# Design review: a minibinder for a UBC core domain-containing protein

The target is a UBC core domain-containing protein from Bilateria: MGNIQEQMYYGEGAGDGDKRSMSRQGSKKQLPQVPQQEGGMTPPRPTSAIPPQDHNSSMAGYGQFFLEYALLAEYNQLHKQKLPGVYVIPSAKSPLHWFGVLFIRQGLYQEGVFKFDLLIPENYPDGDCPRLIFHPAVFHPIIDPISGELDVKRAFTKWKRNINHLWQVLLYARRVFYKIDTKSPLNQEAATLYEEDCDMFKSRVCDTVELSKLKRYDPPYSDDPHAIKFSRWDESKHGETLRTITTPKIPQEVDVNKNAQTSGLSWIKPGNIQIFSKD

The starting binder has 73 residues: MFDFVLKKLKEKNAKVEPDSFLETGNGTKGIVMLVTLLGKDGEEKKKYILPLKANPDDPFDVEDVKELLKELD

Predicted complex (target, then binder):
């Protein structure tokens, strides 16, 4: 049964969604240990948006199965979309947290390598729009200069099931670097410089781009096995992989896992368990 | 396709060299190539980033390759 509706035609859009003190629930061990809340997003660290996997709750377990299926479908859909320069991999610990990197090729931010987290709400696709947070923060009018959060809500004011998809958020995150929007900024300094002192704006952007190129080599912010790690090129360690990737392969047999073909990295095998990127 | 891309880049007086290695703990690997467009005197004019996947059947992101080739035209 559908539903819907929408009477307000424009809410506040850029609201703050901090719900850390929502609810709390029973414990494990004996004494008054307050465990993480079950079935819900508990005070998430920036890198872990979802509680430990507990698939056997009553209704929550059933809903989590559909949620994981929906997120798998969203991830598989990425390879069907035109997402140049965007690379993501879901967390090994949570399908609601995707690690990503953006490679910007043109414009003021060209050569930028911007790492980010995509945070998907627990009630996806029925909740608010997903959040996207750059680490480190990027100097940009609609990226928060302290938290690194991109203003996704302005483009997805009302998240609509079956109309809005994660690949659209990723594409939007790329596009904001190619077309600078200074309206209602999250970074007033950046917006003001863009409008009133273009040379200084370009200088600050250049500094941000150079920082992103250096910071990509920092140890991953998360200890998640799927966190993206960059290493400087080392021929003795990496040369064989390059030769393997670039050696022409004679197509002898079609890989029956074509539906698993993606932008490279995945924690899901073909079907539900996948070998998207291989060796 | 990689041979075709290298041929097009050579025709545009571009230098292609590996820049960085990308991996995750689940064993997935990628290589980021740096493409430098050179002028007649060898000066560096413009640089492009070209990520290569570790998928042997598709070593390039098709959209990244398409975008790069359009910029070189």
């Amino acid at each position: 049964m559908g539903n819907i509706q929408e009477q307000m035609y424009y809410g506040e859009g850029a609201g703050d969604g901090d719900k850390r003190s929502m609810s709390r629930q029973g414990s494990k061990k004996q004494l008054p240990q307050v465990p993480q809340q079950e079935g819900g997003m508990t005070p998430p660290r920036p890198t872990s948006a979802i509680p430990p996997q507990d698939h056997n709750s009553s209704m929550a377990g059933y809903g989590q199965f559909f949620l994981e299926y929906a997120l798998l479908a969203e991830y598989n859909q990425l390879h069907k979309q035109k997402l140049p320069g965007v690379y993501v991999i879901p967390s090994a610990k949570s399908p609601l947290h995707w690690f990503g990197v953006l490679f910007i090729r043109q414009g003021l931010y060209q050569e930028g390598v911007f790492k980010f987290d995509l945070l998907i709400p627990e009630n996806y696709p029925d909740g608010d729009c997903p959040r996207l947070i750059f680490h480190p923060a990027v100097f940009h009018p609609i990226i928060d200069p302290i938290s690194g959060e991109l203003d996704v809500k302005r483009a997805f004011t009302k998240w609509k099931r079956n109309i809005n998809h994660l690949w659209q958020v990723l594409l939007y995150a790329r596009r904001v670097f190619y077309k600078i929007d200074t309206k209602s900024p999250l970074n007033q300094e950046a917006a003001t410089l863009y409008e009133e002192d273009c040379d200084m704006f370009k200088s600050r952007v250049c500094d941000t781009v150079e920082l992103s190129k250096l910071k990509r080599y920092d140890p991953p912010y998360s200890d998640d096995p799927h966190a993206i790690k960059f290493s400087r090129w080392d021929e003795s360690k990496h040369g064989e992989t390059l030769r393997t990737i670039t050696t022409p392969k004679i197509p002898q047999e079609v890989d029956v896992n074509k539906n698993a073909q993606t932008s490279g990295l995945s924690w899901i095998k073909p079907g539900n368990i996948q070998i998207f990127s291989k060796d | 396709m990689f041979d075709f891309v290298l041929k097009k880049l050579k025709e545009k007086n571009a230098k292609v060299e590996p820049d960085s290695f990308l991996e995750t703990g689940n064993g997935t690997k990628g290589i980021v190539m740096l493409v430098t467009l050179l002028g007649k005197d060898g000066e560096e004019k413009k640089k492009y980033i070209l990520p290569l996947k570790a998928n042997p059947d598709d070593p390039f992101d098709v959209e990244d390759v398409k975008e790069l080739l359009k910029e070189l035209d």

At the site, binder strand 1 pairs with the target backbone at K229 and S231. The binder's sheet covers hydrophobic patches around target F103, I228/F230 and W233/L242/I245, while its acidic helix 2 faces target R105 and R174.

All structures and binding changes here are computed, not measured. Residues are the binder's unless marked as the target's.

## Round 1: K47→R, K53→Y, E63→R, E71→T

These mutations have a neutral predicted influence on binding. On strand 3, R47 gains a salt bridge to target E111 but approaches the target's positive K213, so the effects may cancel. Y53 trades a hydrogen bond to target T262 for packing against target Y87. On helix 2, R63 moves from target P84 to K82, and T71 loses target Q106. The starting design remains the reference.

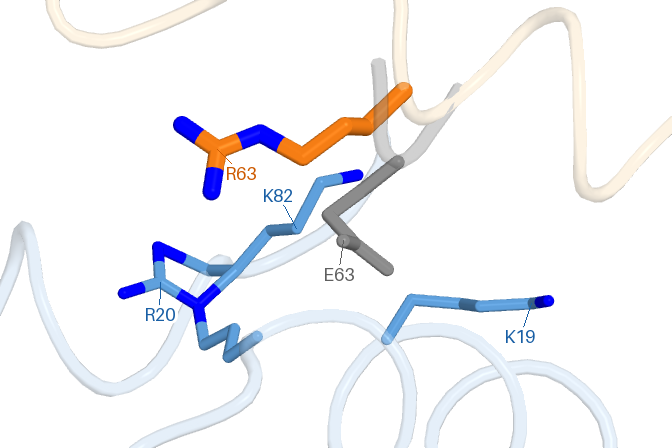
E63→R near target K19, R20 and K82, with the old binder overlaid on the new pose (old side chain gray, new orange, target blue). Throughout, dashed lines are the polar contacts of just the one model drawn; some don't hold up in repeat predictions, and the text doesn't count them.

## Round 2: I49→V, P56→S, D64→N

This variant's modelled grip neither tightens nor loosens. The smaller V49 keeps target F103 but loses E111, and S56 gives up a marginal loop contact. Uncharged N64 loses the salt bridge to target R105, suggesting that bridge is dispensable here.

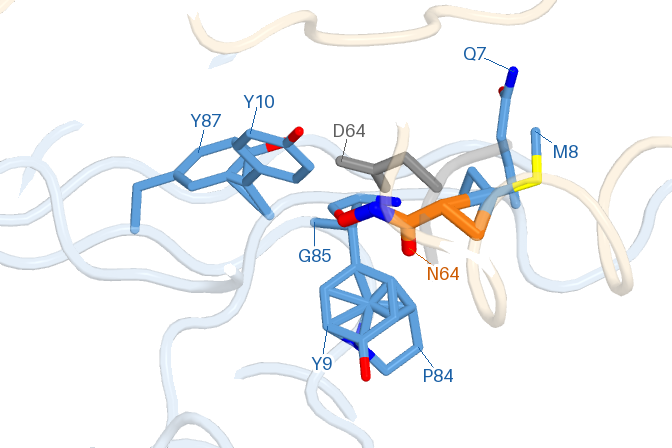
D64→N with target Q7, M8, Y9, Y10, P84, G85 and Y87.

## Round 3: P18→L, K46→M, E71→R

This variant is expected to bind on par with the reference. On strand 1, L18 retains target W233 but loses L242. M46 grazes target Q106 instead of Q110, and R71 gives up the hydrogen bond to target Q106.

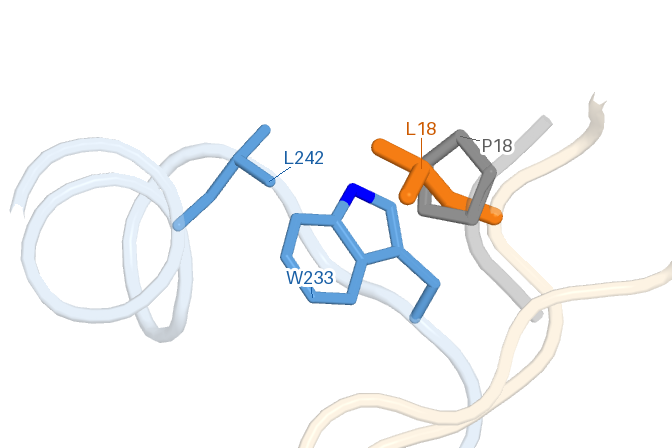
P18→L beside target W233 and L242.

## Round 4: L22→R, A54→I, D61→E, E67→V

Predicted affinity sinks below the reference. R22 puts a charge against target I228 and F230, a nonpolar surface that probably suits leucine better. V67 also loses the salt bridges to target R105 and R174, so the cause is not isolated. In the loop, I54 adds target T241, while E61 loses a faint contact.

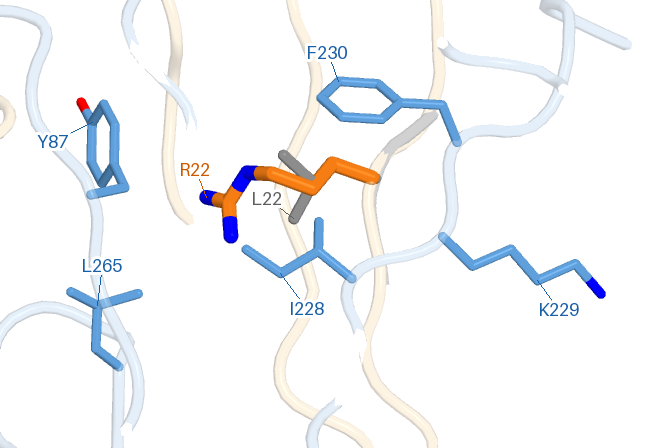
L22→R among target Y87, I228, F230 and L265.

## Round 5: F21→Q, K29→S, V32→M

The computed verdict is unchanged binding. Q21 keeps the backbone pairing with target S231 and hydrogen-bonds to target H238, perhaps offsetting lost packing against target T241. On strand 2, M32 moves from target F103 to F230 and W267, while S29 only brushes the target.

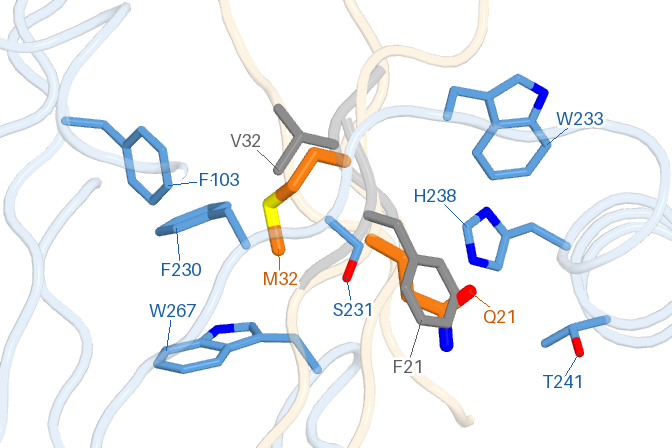
F21→Q and V32→M with target F103, F230, S231, H238 and W267.

## Round 6: S20→P, E23→D, P56→F

The predicted effect on binding is severely detrimental. In the reference, S20 rests against target Y217, E23 pairs with target K229, and P56 grazes target K249. The variant cannot be placed reliably, so contacts cannot explain the drop. Proline lacks a backbone NH and aspartate forms strands poorly, so a disrupted strand 1 is plausible.

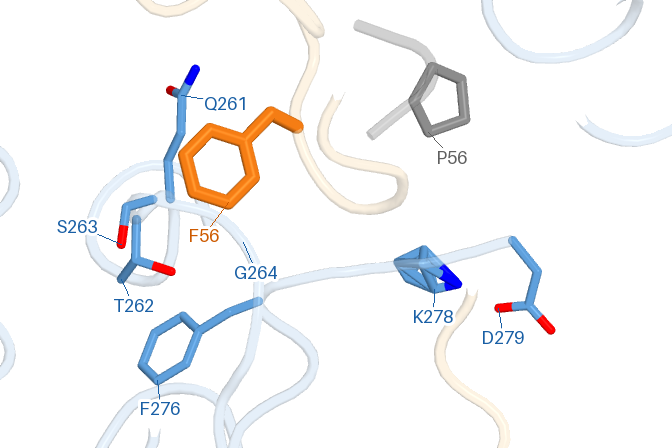
P56→F, overlaid on the earlier pose, near target Q261, T262, S263 and G264.

## Round 7: D64→N, E67→R, E71→D

These helix 2 mutations have a neutral influence on modelled binding. Positions 64 and 67 lose their salt bridges, and R67 sits near like charges on target R105 and R174. D71 forms a new bridge to target R105, which may compensate.

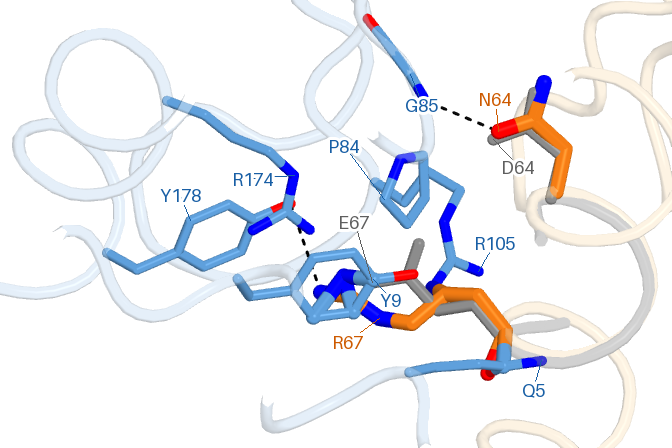
E67→R and D64→N near target P84, G85, R105 and R174.

## Round 8: Y48→F, I49→Y, P51→L

This strand 3 variant's predicted grip tightens. F48 lies against target R105, whereas Y48 had no stable contact. Y49 keeps target F103 and E111, adds V113, and makes a backbone hydrogen bond with target R105. L51 moves from target F103 to Y87 and W267. Broader nonpolar coverage may explain the gain, though no single mutation can be credited. This variant becomes the reference.

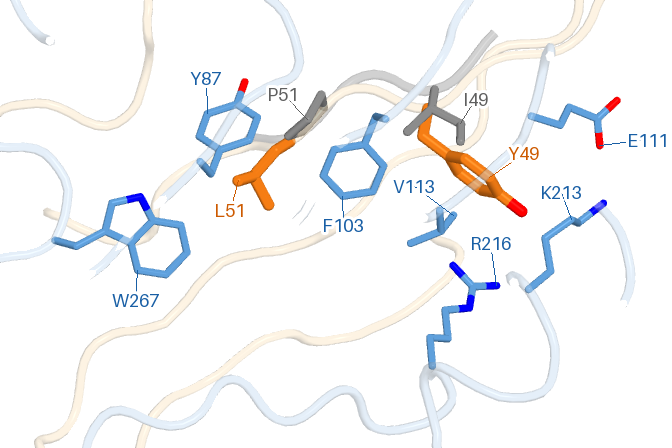
I49→Y and P51→L with target Y87, F103, E111, V113 and W267.

## Round 9: D19→Y, S20→E, F21→N

Binding is expected to match the reference, which stays. Y19 loses the salt bridge to target R216 but pairs with the target backbone at W233. E20 takes over the bridge and hydrogen-bonds to target Y217, suggesting the acid can sit at either position. N21 loses target T241 but stays paired with target S231.

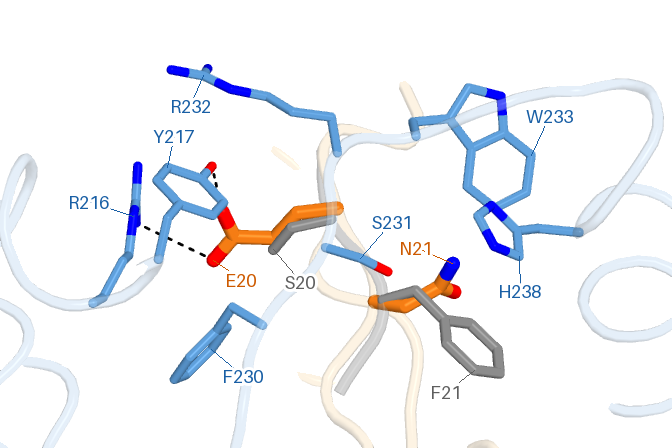
S20→E and F21→N with target R216, Y217, F230, S231 and H238.

## Round 10: P18→V, K46→G, L68→Y

Computed affinity stays level with the reference. V18 keeps target W233 but loses L242, as leucine did. G46, lacking a side chain, nearly releases target Q110. Y68 adds packing from helix 2 against target R105, possibly balancing those losses.

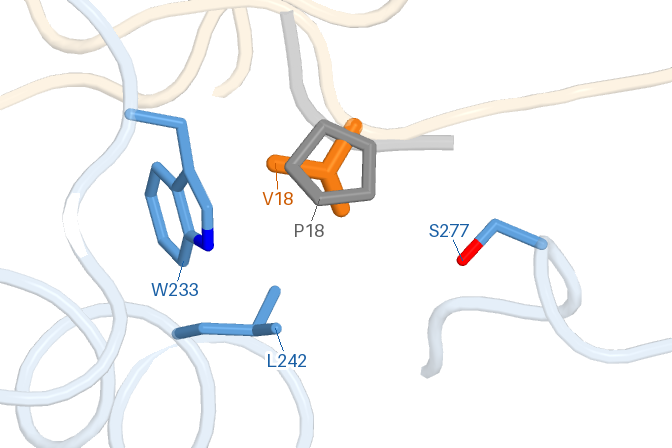
P18→V near target W233, L242 and S277.

## Round 11: K8→E, L22→M, N26→S, K53→P

The predicted verdict is improved binding. The flexible, nonpolar M22 keeps target I228, F230 and W267 and also reaches V101. In the adjoining loop, S26 retains a hydrogen bond to target H226 and adds backbone pairing with target P225. Elsewhere, D19 pairs with target W233, so longer backbone pairing may contribute. E8 on helix 1 makes no lasting contact, and P53 only skims target I245. All four mutations carry forward.

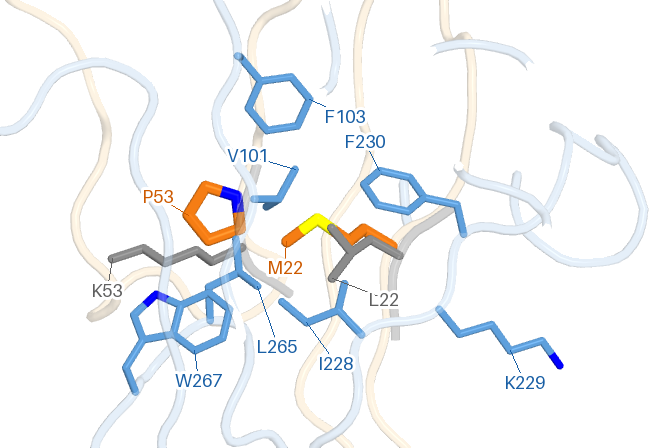
L22→M and K53→P with target V101, I228, F230 and W267.

## Round 12: D19→W, S26→Q, P59→F

The modelled effect on binding is detrimental. Bulky W19 loses both the salt bridge to target R216 and the pairing with target W233. Unlike in round 9, no neighboring acid takes over. Q26 loses the backbone bond to target P225, and loop residue F59 leaves target H79. Any of these losses could matter, and the reference stands.

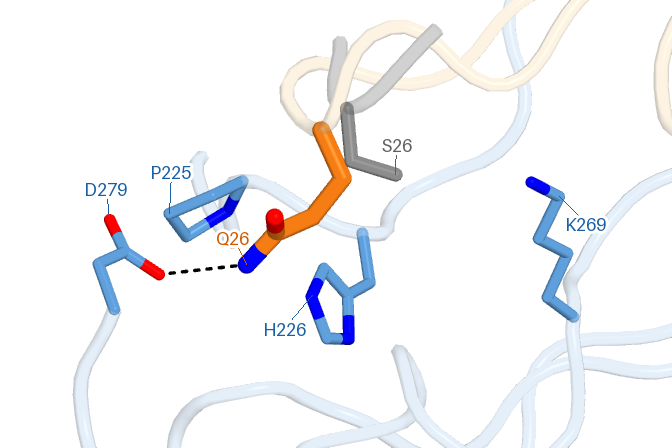
S26→Q near target P225, H226, K269 and D279.

## Round 13: F2→Y, G25→K, I31→V

These mutations are predicted to favor binding. Y2 keeps its packing against target I245, and both it and M1 now hydrogen-bond to that residue's backbone, plausibly anchoring the binder's N-terminus. K25 preserves the pairing with target P225 and adds packing that glycine lacked. On strand 2, the smaller V31 loses target T241 but holds W233, L242 and I245. This variant becomes the reference.

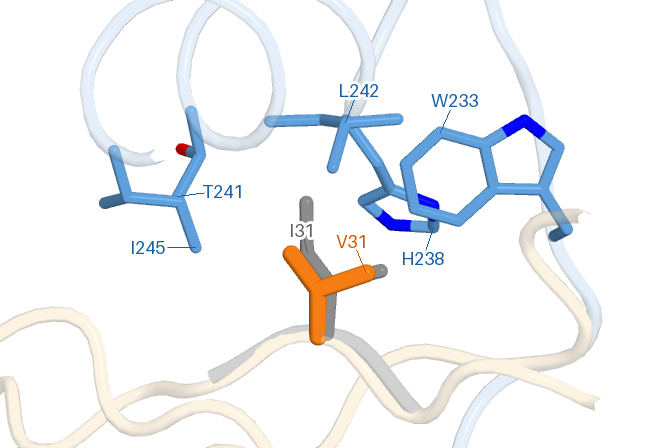
I31→V among target W233, H238, T241, L242 and I245.

## Round 14: P18→I, K29→E, K46→F

The computed grip tightens. I18 touches target W233 and L242 as proline did, though isoleucine may suit a strand better. E29 hydrogen-bonds to target T241, which lysine only grazed, and F46 shifts from target Q110 to Q106. Nearby, F21 gains target W233 and E23 hydrogen-bonds to target S231. The contributions cannot be separated, and all three mutations carry forward.

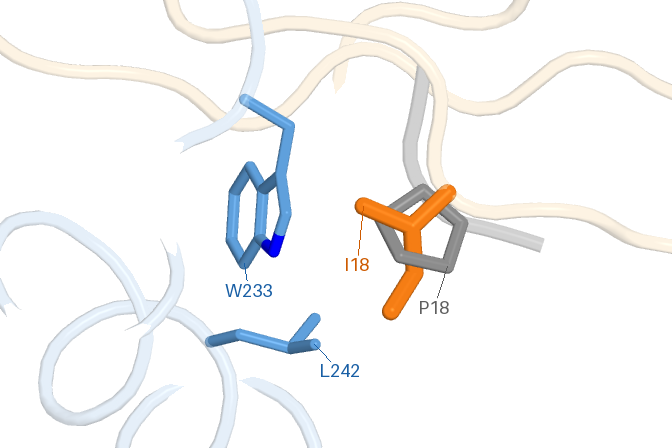
P18→I beside target W233 and L242.

## Round 15: I18→P, E29→K, D58→P

This variant is expected to bind more weakly than the reference. P18 keeps the same partners, but K29 loses the hydrogen bond to target T241. In the loop, P58 touches target H79 but cannot make aspartate's hydrogen bonds to target Y87 and S266. The lost polar contacts are a likely cause, though the two reversions obscure the share owed to position 58.

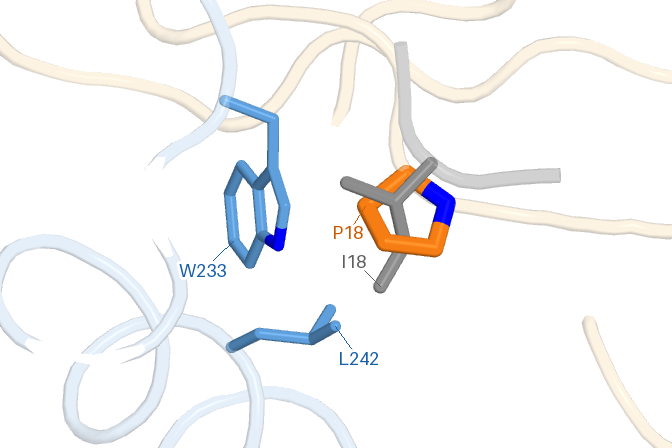
I18→P beside target W233 and L242.

## The resulting design

The best design comes from round 14, includes the mutations of rounds 8, 11 and 13, and is predicted to bind far better than the start, with a confidently modelled interface: MYDFVLKELKEKNAKVEIDSFMETKSGTEGVVMLVTLLGKDGEEKFKFYLLLPANPDDPFDVEDVKELLKELD

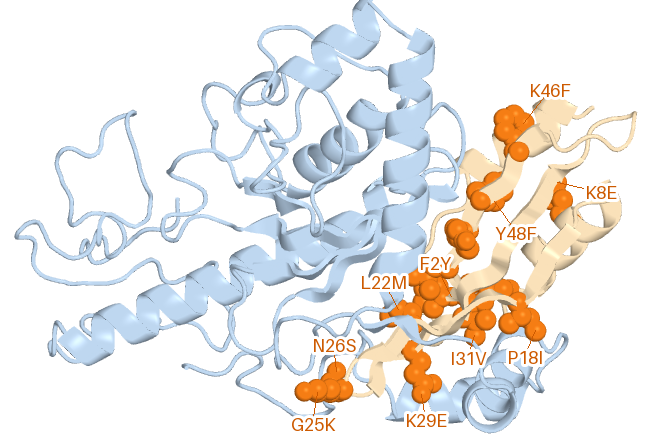
The final complex, with the target pale blue, the binder pale orange and side chains that differ from the start as orange spheres.

## What this target wants

The predictions favor backbone pairing from binder positions 21, 23, 25 and 26 to target S231, K229 and P225, and from the binder's N-terminus to target I245. Around it they favor nonpolar side chains: I18 and V31 against target W233 and L242, and M22 against target I228 and F230. On strand 3, they favor aromatics at 46, 48 and 49 and leucine at 51, covering target Q106, R105, F103 and Y87. These preferences are inferred from grouped mutations.

The favored polar contacts come from an acid at 19 or 20 facing target R216, E29 at target T241, and D58 at target Y87 and S266. Position 21 tolerates amide side chains, and the helix 2 charges tolerate several rearrangements.

The predictions argue against proline in the middle of strand 1, arginine at 22, and substitutions that leave target R216 without an acid or remove the hydrogen bonds at 26, 29 and 58.